# Reading the chemistry of an antibody site on a nucleotidyltransferase domain protein

A patch that is both acidic and greasy poses an awkward problem for an antibody. Basic side chains can answer the acids, but the oily surface between them wants shape and bulk, and a charge in the wrong place can meet its own kind. The target here is the polymerase beta nucleotidyltransferase domain-containing protein from the Bacteroidota/Chlorobiota group. The structures and the binding outcomes alike come from a prediction model; nothing was measured in a lab.

Target sequence: MDAILKNKIRGFFKDKPVLKAYLFGSHANGTSAQNSDIDILVELDHSQPIGLKFVRMQLELEELLNSKVDLVTARSLSKYILPEVERKKELIYER

Starting antibody, heavy and light variable domains: VH: EVKLLESGGGLVQPGGSLKLSCAASGFTSSYYSMNWVRQAPGKGLEWIGEINQEGTVINYTPSLKDKFIISRDNAKNTLYLQMIKVRSEDTALYYCVRGKYSPRPFASWGQGTLVTVSA VL: QAVVTQESALTTSPGETVTLTCRSSTGAVLAEDRFNWVQEKPDHLFTGLIGGAVFRAPGVPARFSGSLIGDKAALTITGAQTEDEAIYFCALWIDGLWVFGGGTKLTVL

Residues are numbered sequentially along each chain, not by an antibody scheme. On the target, Asp37, Asp39, Asp70 and Glu62 supply negative charge, while Phe24, Leu77 and Ile81 offer greasy surface. Glu84 adds another acid, and Arg75 is a basic spot facing the light chain. In the starting model, heavy Lys100 and Arg104 reach the acids, heavy Tyr101 covers greasy surface, and light Asp33 pairs with Arg75. Each candidate below is compared with the template, the best design so far.

1. Heavy Val57, in CDR-H2, packs on the target's Tyr80 and Ile81. The mutation V57P replaces it with a rigid ring. Does V57P improve the affinity of this binder for the target? Prediction: No, affinity probably drops. The model settles on no reliable pose, so new contacts can't be read. Proline may suit this stretch of loop poorly, but that is only an inference. The template stays as it was.

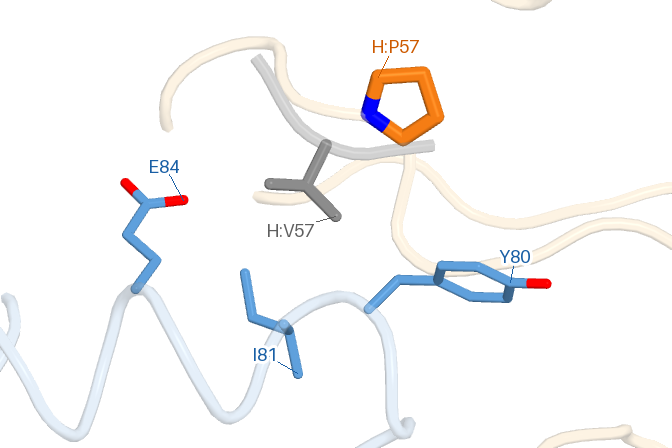
Heavy V57P laid onto the earlier design's pose, with the old side chain gray, the new one orange and the target's Tyr80, Ile81 and Glu84 blue. The close-ups each come from a single predicted structure, whose polar contacts are dashed; the text goes by what most predictions agree on, which may be fewer bonds.

2. Two light-chain mutations come together: A28L in CDR-L1, where Ala28 only grazes the target's Arg75, and F55G in CDR-L2, where Phe55 packs on Val55, Gln58 and Leu59. Does A28L/F55G improve complementarity at the interface with the target? Prediction: No, binding worsens. Again no trustworthy pose emerges. Glycine has no side chain to replace the aromatic ring, which plausibly hurts, though A28L could share the blame. The template is unchanged.

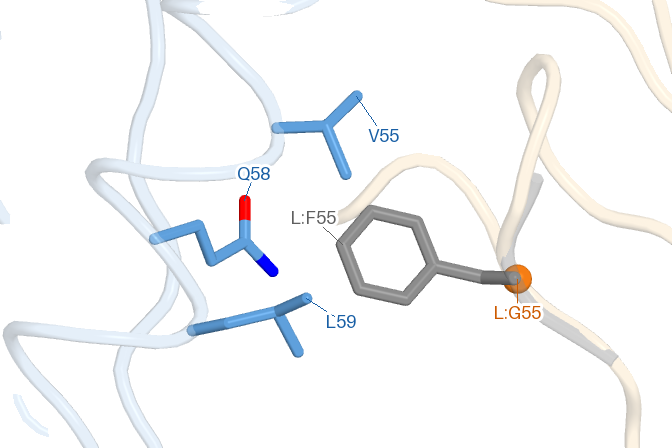
Light F55G laid onto the earlier design's pose, beside the target's Val55, Gln58 and Leu59.

3. The next candidate carries light A53P in CDR-L2 and light G96H in CDR-L3. Ala53 lightly touches the target's Leu52 and Val55, and Gly96 does the same to Ser78. What is the binding consequence of A53P/G96H? Prediction: Improvement. Pro53 now packs on Val55, while His96 packs on Ser78 and Lys79 and hydrogen-bonds to the backbone of Leu77 and Lys79. The added contact may help, but the pair can't be split, so neither mutation earns the credit alone. Both enter the template.

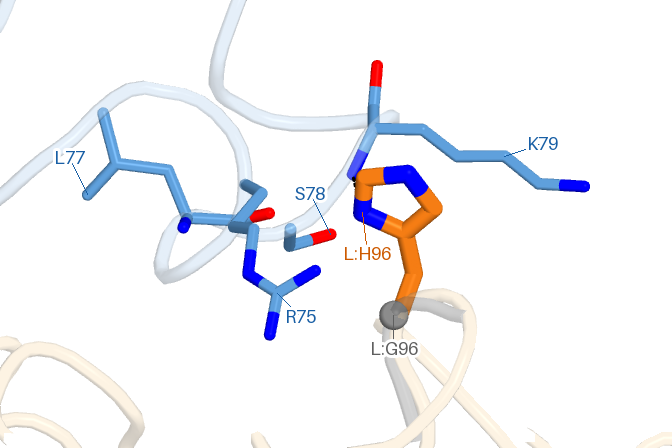
Light G96H, with the target's Arg75, Leu77, Ser78 and Lys79.

4. Two heavy CDR-H2 mutations follow, T56N and N59L. Thr56 sits lightly against the target's Glu84, and Asn59 packs on Tyr80. If the binder carried T56N/N59L, would its binding to the target get stronger? Prediction: No, it would weaken instead. Asn56 still makes only light contact with Glu84, and Leu59 packs on both Ser78 and Tyr80. Light Trp93 loses its hydrogen bond to the backbone of Arg75, a possible part of the cost. The template stays put.

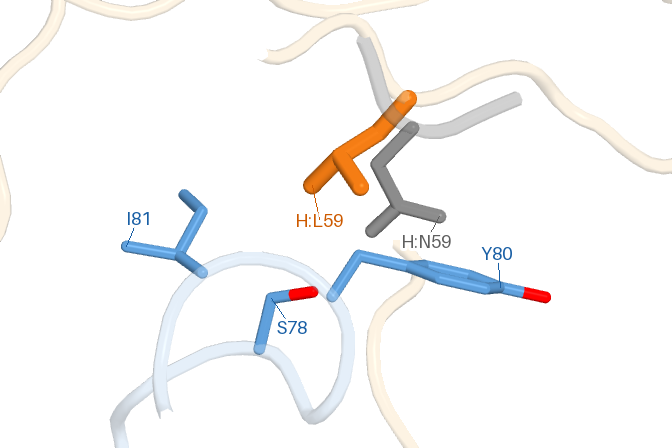
Heavy N59L, with the target's Ser78, Tyr80 and Ile81.

5. In CDR-H3, heavy Ser102 hydrogen-bonds to the target's Asp70 and packs on it, while heavy Arg104 forms a salt bridge with Glu62. The candidate is S102T/R104S. Does it improve the antibody's affinity for the target? Prediction: No, affinity drops. Thr102 makes only light contacts around Asp70, and Ser104 has no lasting contact. Tyr101 gains packing on Asp70 and Val72. Losing arginine's positive charge beside an acidic patch is a likely reason, though S102T is tied up in the result. The template holds.

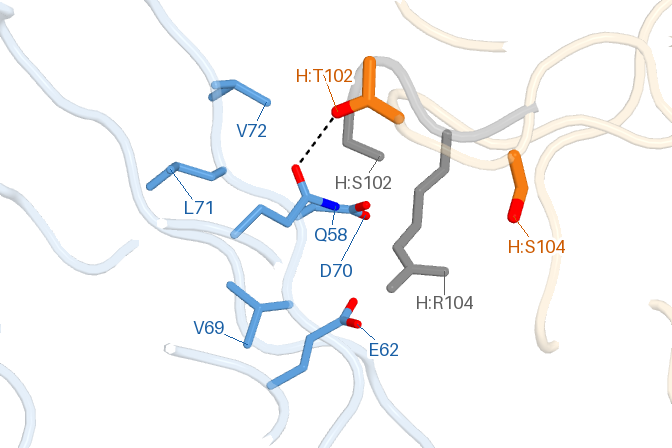
Heavy S102T and R104S, with the target's Gln58, Glu62, Val69, Asp70, Leu71 and Val72.

6. Heavy Tyr31, in CDR-H1, packs on the target's Ala33, and light Leu30, in CDR-L1, brushes Arg75. The mutations are heavy Y31F and light L30T. Does the pair improve the fit between antibody and target? Prediction: No, binding worsens. Phe31 keeps the packing on Ala33, and Thr30 still brushes Arg75. Heavy Lys100 even gains a salt bridge with Asp37, while light Glu32 loses packing on Thr73. Removing tyrosine's polar hydroxyl may matter, but these contacts don't settle it. The template is kept.

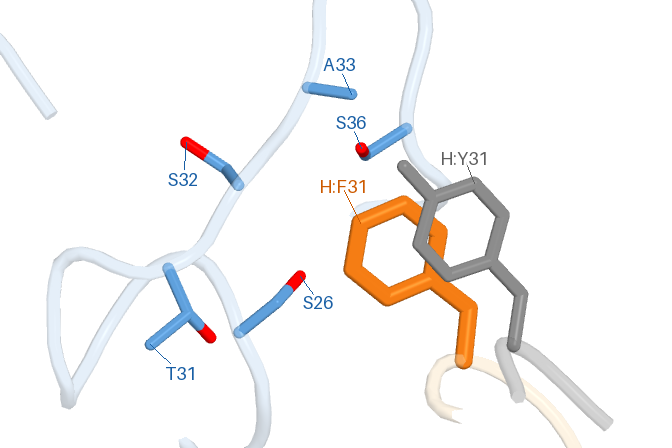
Heavy Y31F, with the target's Ser26, Thr31, Ser32, Ala33 and Ser36.

7. Light Asp33 forms a salt bridge with the target's Arg75, and its CDR-L1 neighbor Arg34 packs on Ser76 and hydrogen-bonds to its backbone. The candidate carries light D33R/R34K. Its binding consequence? Prediction: Decline. Lys34 preserves both of the old contacts with Ser76, but Arg33 puts positive charge near the positive Arg75. That repulsion is the likeliest reason. The template remains as before.

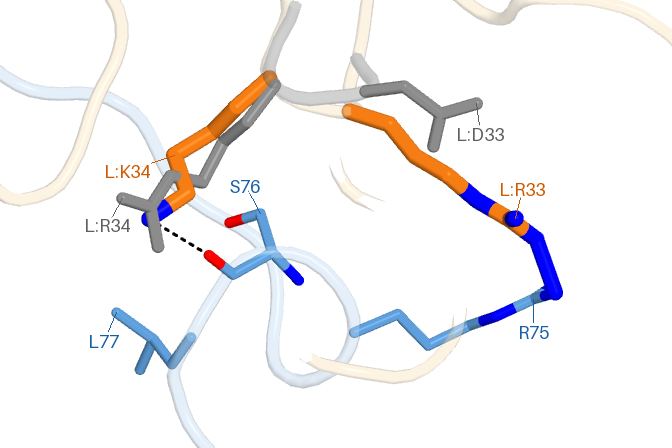
Light D33R and R34K, with the target's Arg75, Ser76 and Leu77.

8. Heavy Lys100, in CDR-H3, packs on the target's Asp37 and Asp70 and forms salt bridges with Asp39 and Asp70. A single mutation, K100P, is tried. Would it make binding stronger? Prediction: No, it would weaken instead. Pro100 has no lasting contact with the target, and although Tyr101 now packs on Asp37, it loses Phe24. Trading a positive charge for a neutral ring beside several acids likely explains the drop. The template does not change.

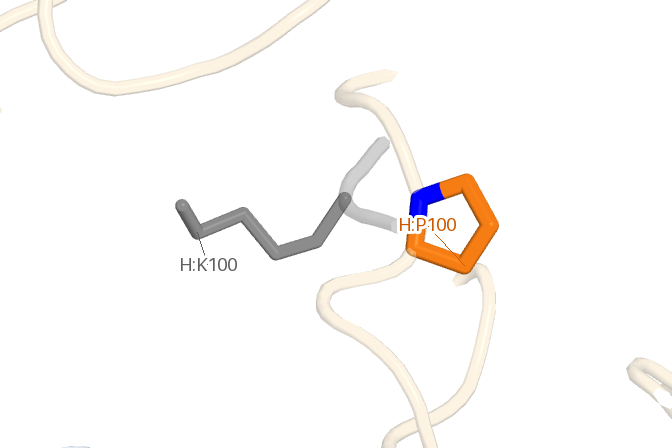
Heavy K100P with the old binder laid onto the new pose; no target residue is close enough to be drawn.

9. Heavy Asn52, in CDR-H2, packs on the target's Ile81, near Glu84, and light Ala31, in CDR-L1, packs on Leu52. Both become aspartate, as heavy N52D and light A31D. Does this pair improve the affinity of the binder for the target? Prediction: No, affinity drops by a large margin. The model offers no dependable pose. New negative charge near Glu84 and against greasy Leu52 is plausibly unwelcome, but the two effects can't be separated. The template survives intact.

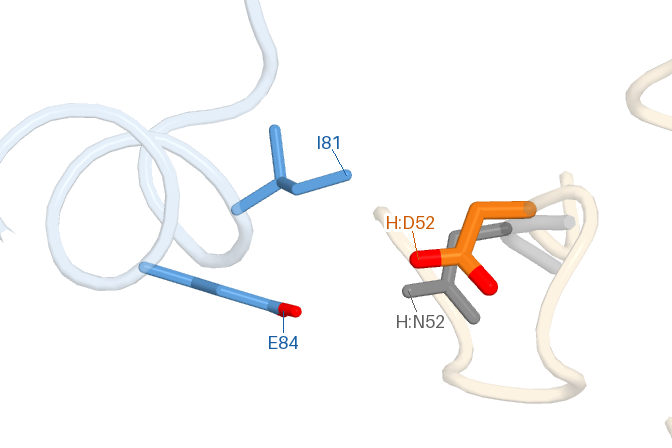
Heavy N52D laid onto the earlier design's pose, with the target's Ile81 and Glu84.

10. Heavy Ser29, in CDR-H1, has no lasting contact with the target. The mutation S29D gives it a negative charge. Does S29D improve complementarity at the interface? Prediction: Yes, binding improves. Oddly, Asp29 lies near the target's Asp37, a like charge. Heavy Lys100 gains a salt bridge with Asp37, and heavy Tyr31 packs on Phe24 and Val85, while Tyr101 loses Phe24 and light Phe55 loses Leu59. These contacts don't clearly explain the gain. S29D joins the template.

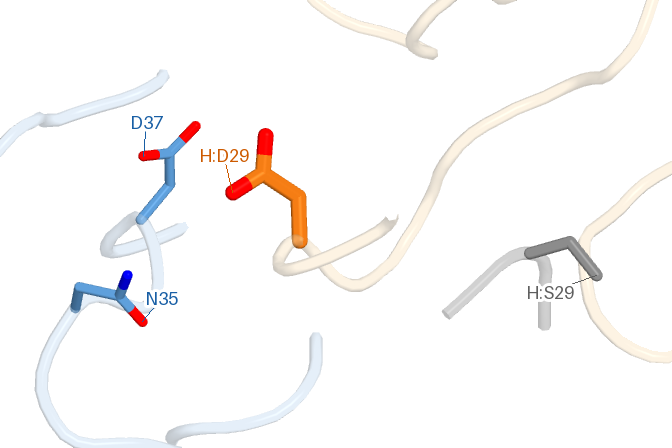
Heavy S29D with the old binder laid onto the new pose, beside the target's Asn35 and Asp37.

11. Heavy Gly99, in CDR-H3, makes no lasting contact. Light His96 packs on the target's Ser78 and Lys79 and hydrogen-bonds to the backbone of Lys79. The candidate combines heavy G99A with light H96G, which restores the original glycine. What is the effect? Prediction: Improvement. Ala99 still touches nothing steadily, and Gly96 only skims Ser78. Heavy Tyr101 gains packing on Val72 and light Phe55 on Leu59, but other contacts disappear, so the reason stays open. Both mutations enter the template, which keeps light Pro53 and heavy Asp29.

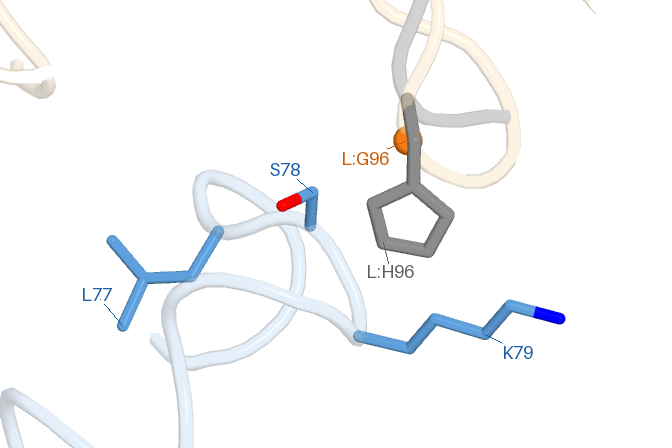
Light H96G, with the target's Leu77, Ser78 and Lys79.

12. Heavy Glu54, in CDR-H2, forms a salt bridge with the target's Lys88 while sitting near the like-charged Glu84. Heavy Pro105, in CDR-H3, has no lasting contact. If the binder carried E54D/P105S, would it bind more strongly? Prediction: No, it would weaken greatly instead. Asp54 stays near Glu84 without the salt bridge to Lys88, and Ser105 touches nothing steadily. Aspartate's shorter side chain may account for the missing salt bridge, but P105S could also contribute. The template stands.

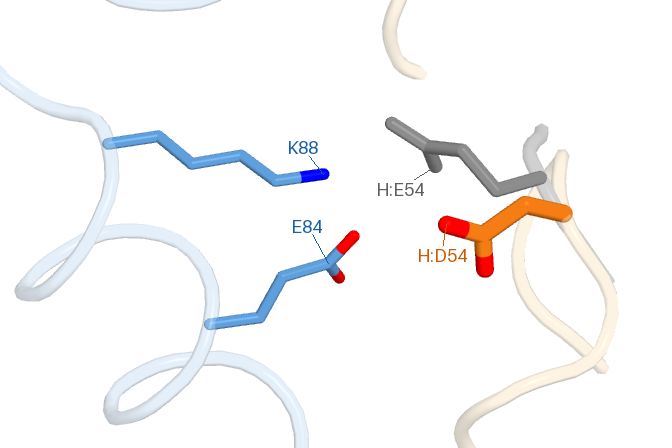
Heavy E54D, with the target's Glu84 and Lys88.

13. Heavy P105S returns with a different partner, A107G, also in CDR-H3. Neither Pro105 nor Ala107 has a lasting contact with the target. Does P105S/A107G improve the antibody's affinity? Prediction: No, affinity drops. The new residues make no steady contact either, but nearby Arg104 loses its salt bridge with Asp70 and its hydrogen bond to the backbone of Val69, gaining only packing on Gln58. The lost charge pairing is a plausible indirect cost. The template is retained.

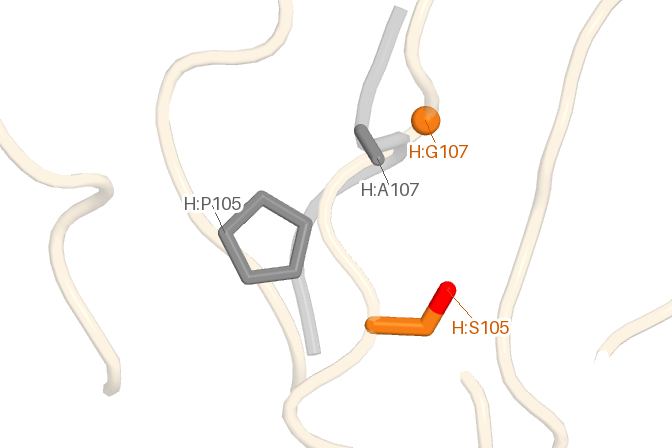
Heavy P105S and A107G with the old binder laid onto the new pose; no target residue is close enough to be drawn.

14. Heavy Ser30 packs on the target's Asp37, and its CDR-H1 neighbor Tyr31 packs on Phe24 and Gly25. The candidate is S30R/Y31F. Does it improve complementarity with the target? Prediction: No, binding worsens. Arg30 packs on Ser26 instead, and Phe31 touches Phe24, Asp39 and Val85. Asp29 now sits near Asp70 as well, another like charge, which may add strain. The template carries on.

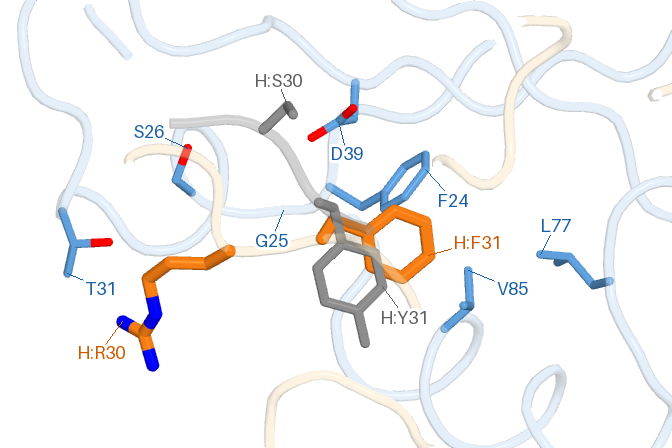
Heavy S30R and Y31F, with the target's Phe24, Gly25, Ser26, Thr31, Asp39, Leu77 and Val85.

15. Heavy Val57 packs on the target's Tyr80 and Ile81, and heavy Asn59 packs on Tyr80. Both CDR-H2 positions change in V57T/N59F. The binding consequence? Prediction: Decline, and a large one. Thr57 and Phe59 keep every one of those packing contacts, so the contacts at these positions don't explain the fall. The template is not replaced.

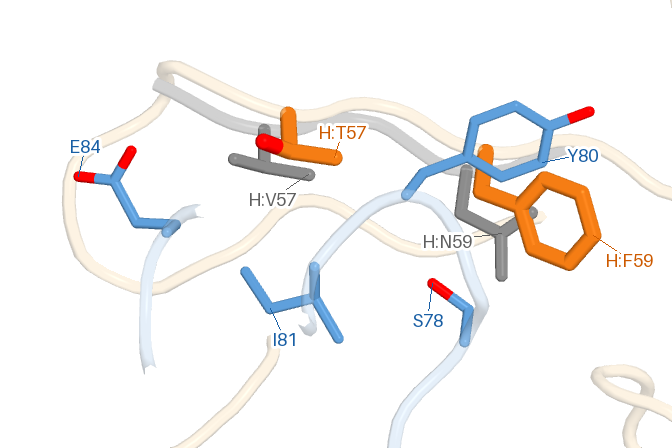
Heavy V57T and N59F, with the target's Ser78, Tyr80, Ile81 and Glu84.

The best design overall is therefore the template from candidate 11. It differs from the starting antibody by heavy S29D and G99A and light A53P, and it is predicted to bind far better.

Final antibody, heavy and light variable domains: VH: EVKLLESGGGLVQPGGSLKLSCAASGFTDSYYSMNWVRQAPGKGLEWIGEINQEGTVINYTPSLKDKFIISRDNAKNTLYLQMIKVRSEDTALYYCVRAKYSPRPFASWGQGTLVTVSA VL: QAVVTQESALTTSPGETVTLTCRSSTGAVLAEDRFNWVQEKPDHLFTGLIGGPVFRAPGVPARFSGSLIGDKAALTITGAQTEDEAIYFCALWIDGLWVFGGGTKLTVL

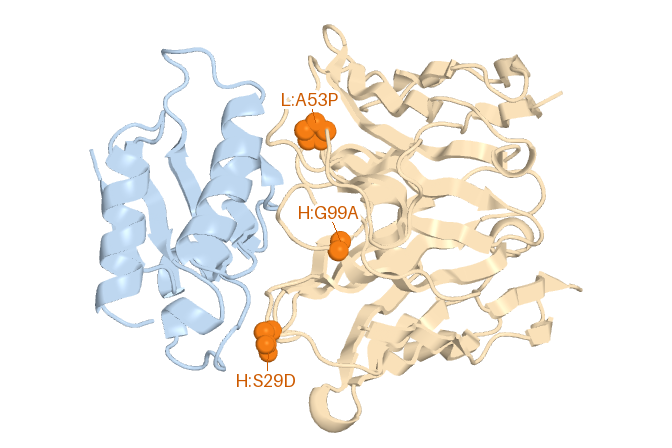
The whole final complex, with the target pale blue, the binder pale orange and the side chains that differ from the start shown as orange spheres.

What does this target want from a binder? Above all, the predictions favor positive charge in CDR-H3 facing the acids. Heavy Lys100 has the cleanest support, since K100P was tested alone. Arg104 fits the same idea, though its replacement came with S102T. Tyr101 supplies greasy aromatic contact in the final model, but was never mutated. Pro105 looks worth keeping despite touching nothing, as both candidates with P105S are predicted to be worse.

In CDR-H2, the predictions favor Val57 and Asn59. Proline at 57 probably hurts, and the pairs containing leucine or phenylalanine at 59 both fall, so more grease there is no sure gain. Glu54 seems preferable to the shorter aspartate, and new negative charge at position 52 looks risky, with both cautions resting on paired mutations. In CDR-H1, Tyr31 seems safer than phenylalanine, and Asp29 is favored for reasons the contacts leave unclear.

On the light chain, an acid at position 33 suits Arg75, an aromatic at 55 suits the Val55 and Leu59 surface, and small Ala31 suits Leu52. Pro53 belongs to the best design, while position 96 remains ambiguous: histidine arrived in one improved pair and left in another. The broad predicted lesson is to match charge to its opposite, keep bulk where it already packs, and remember that extra contacts alone do not guarantee stronger binding.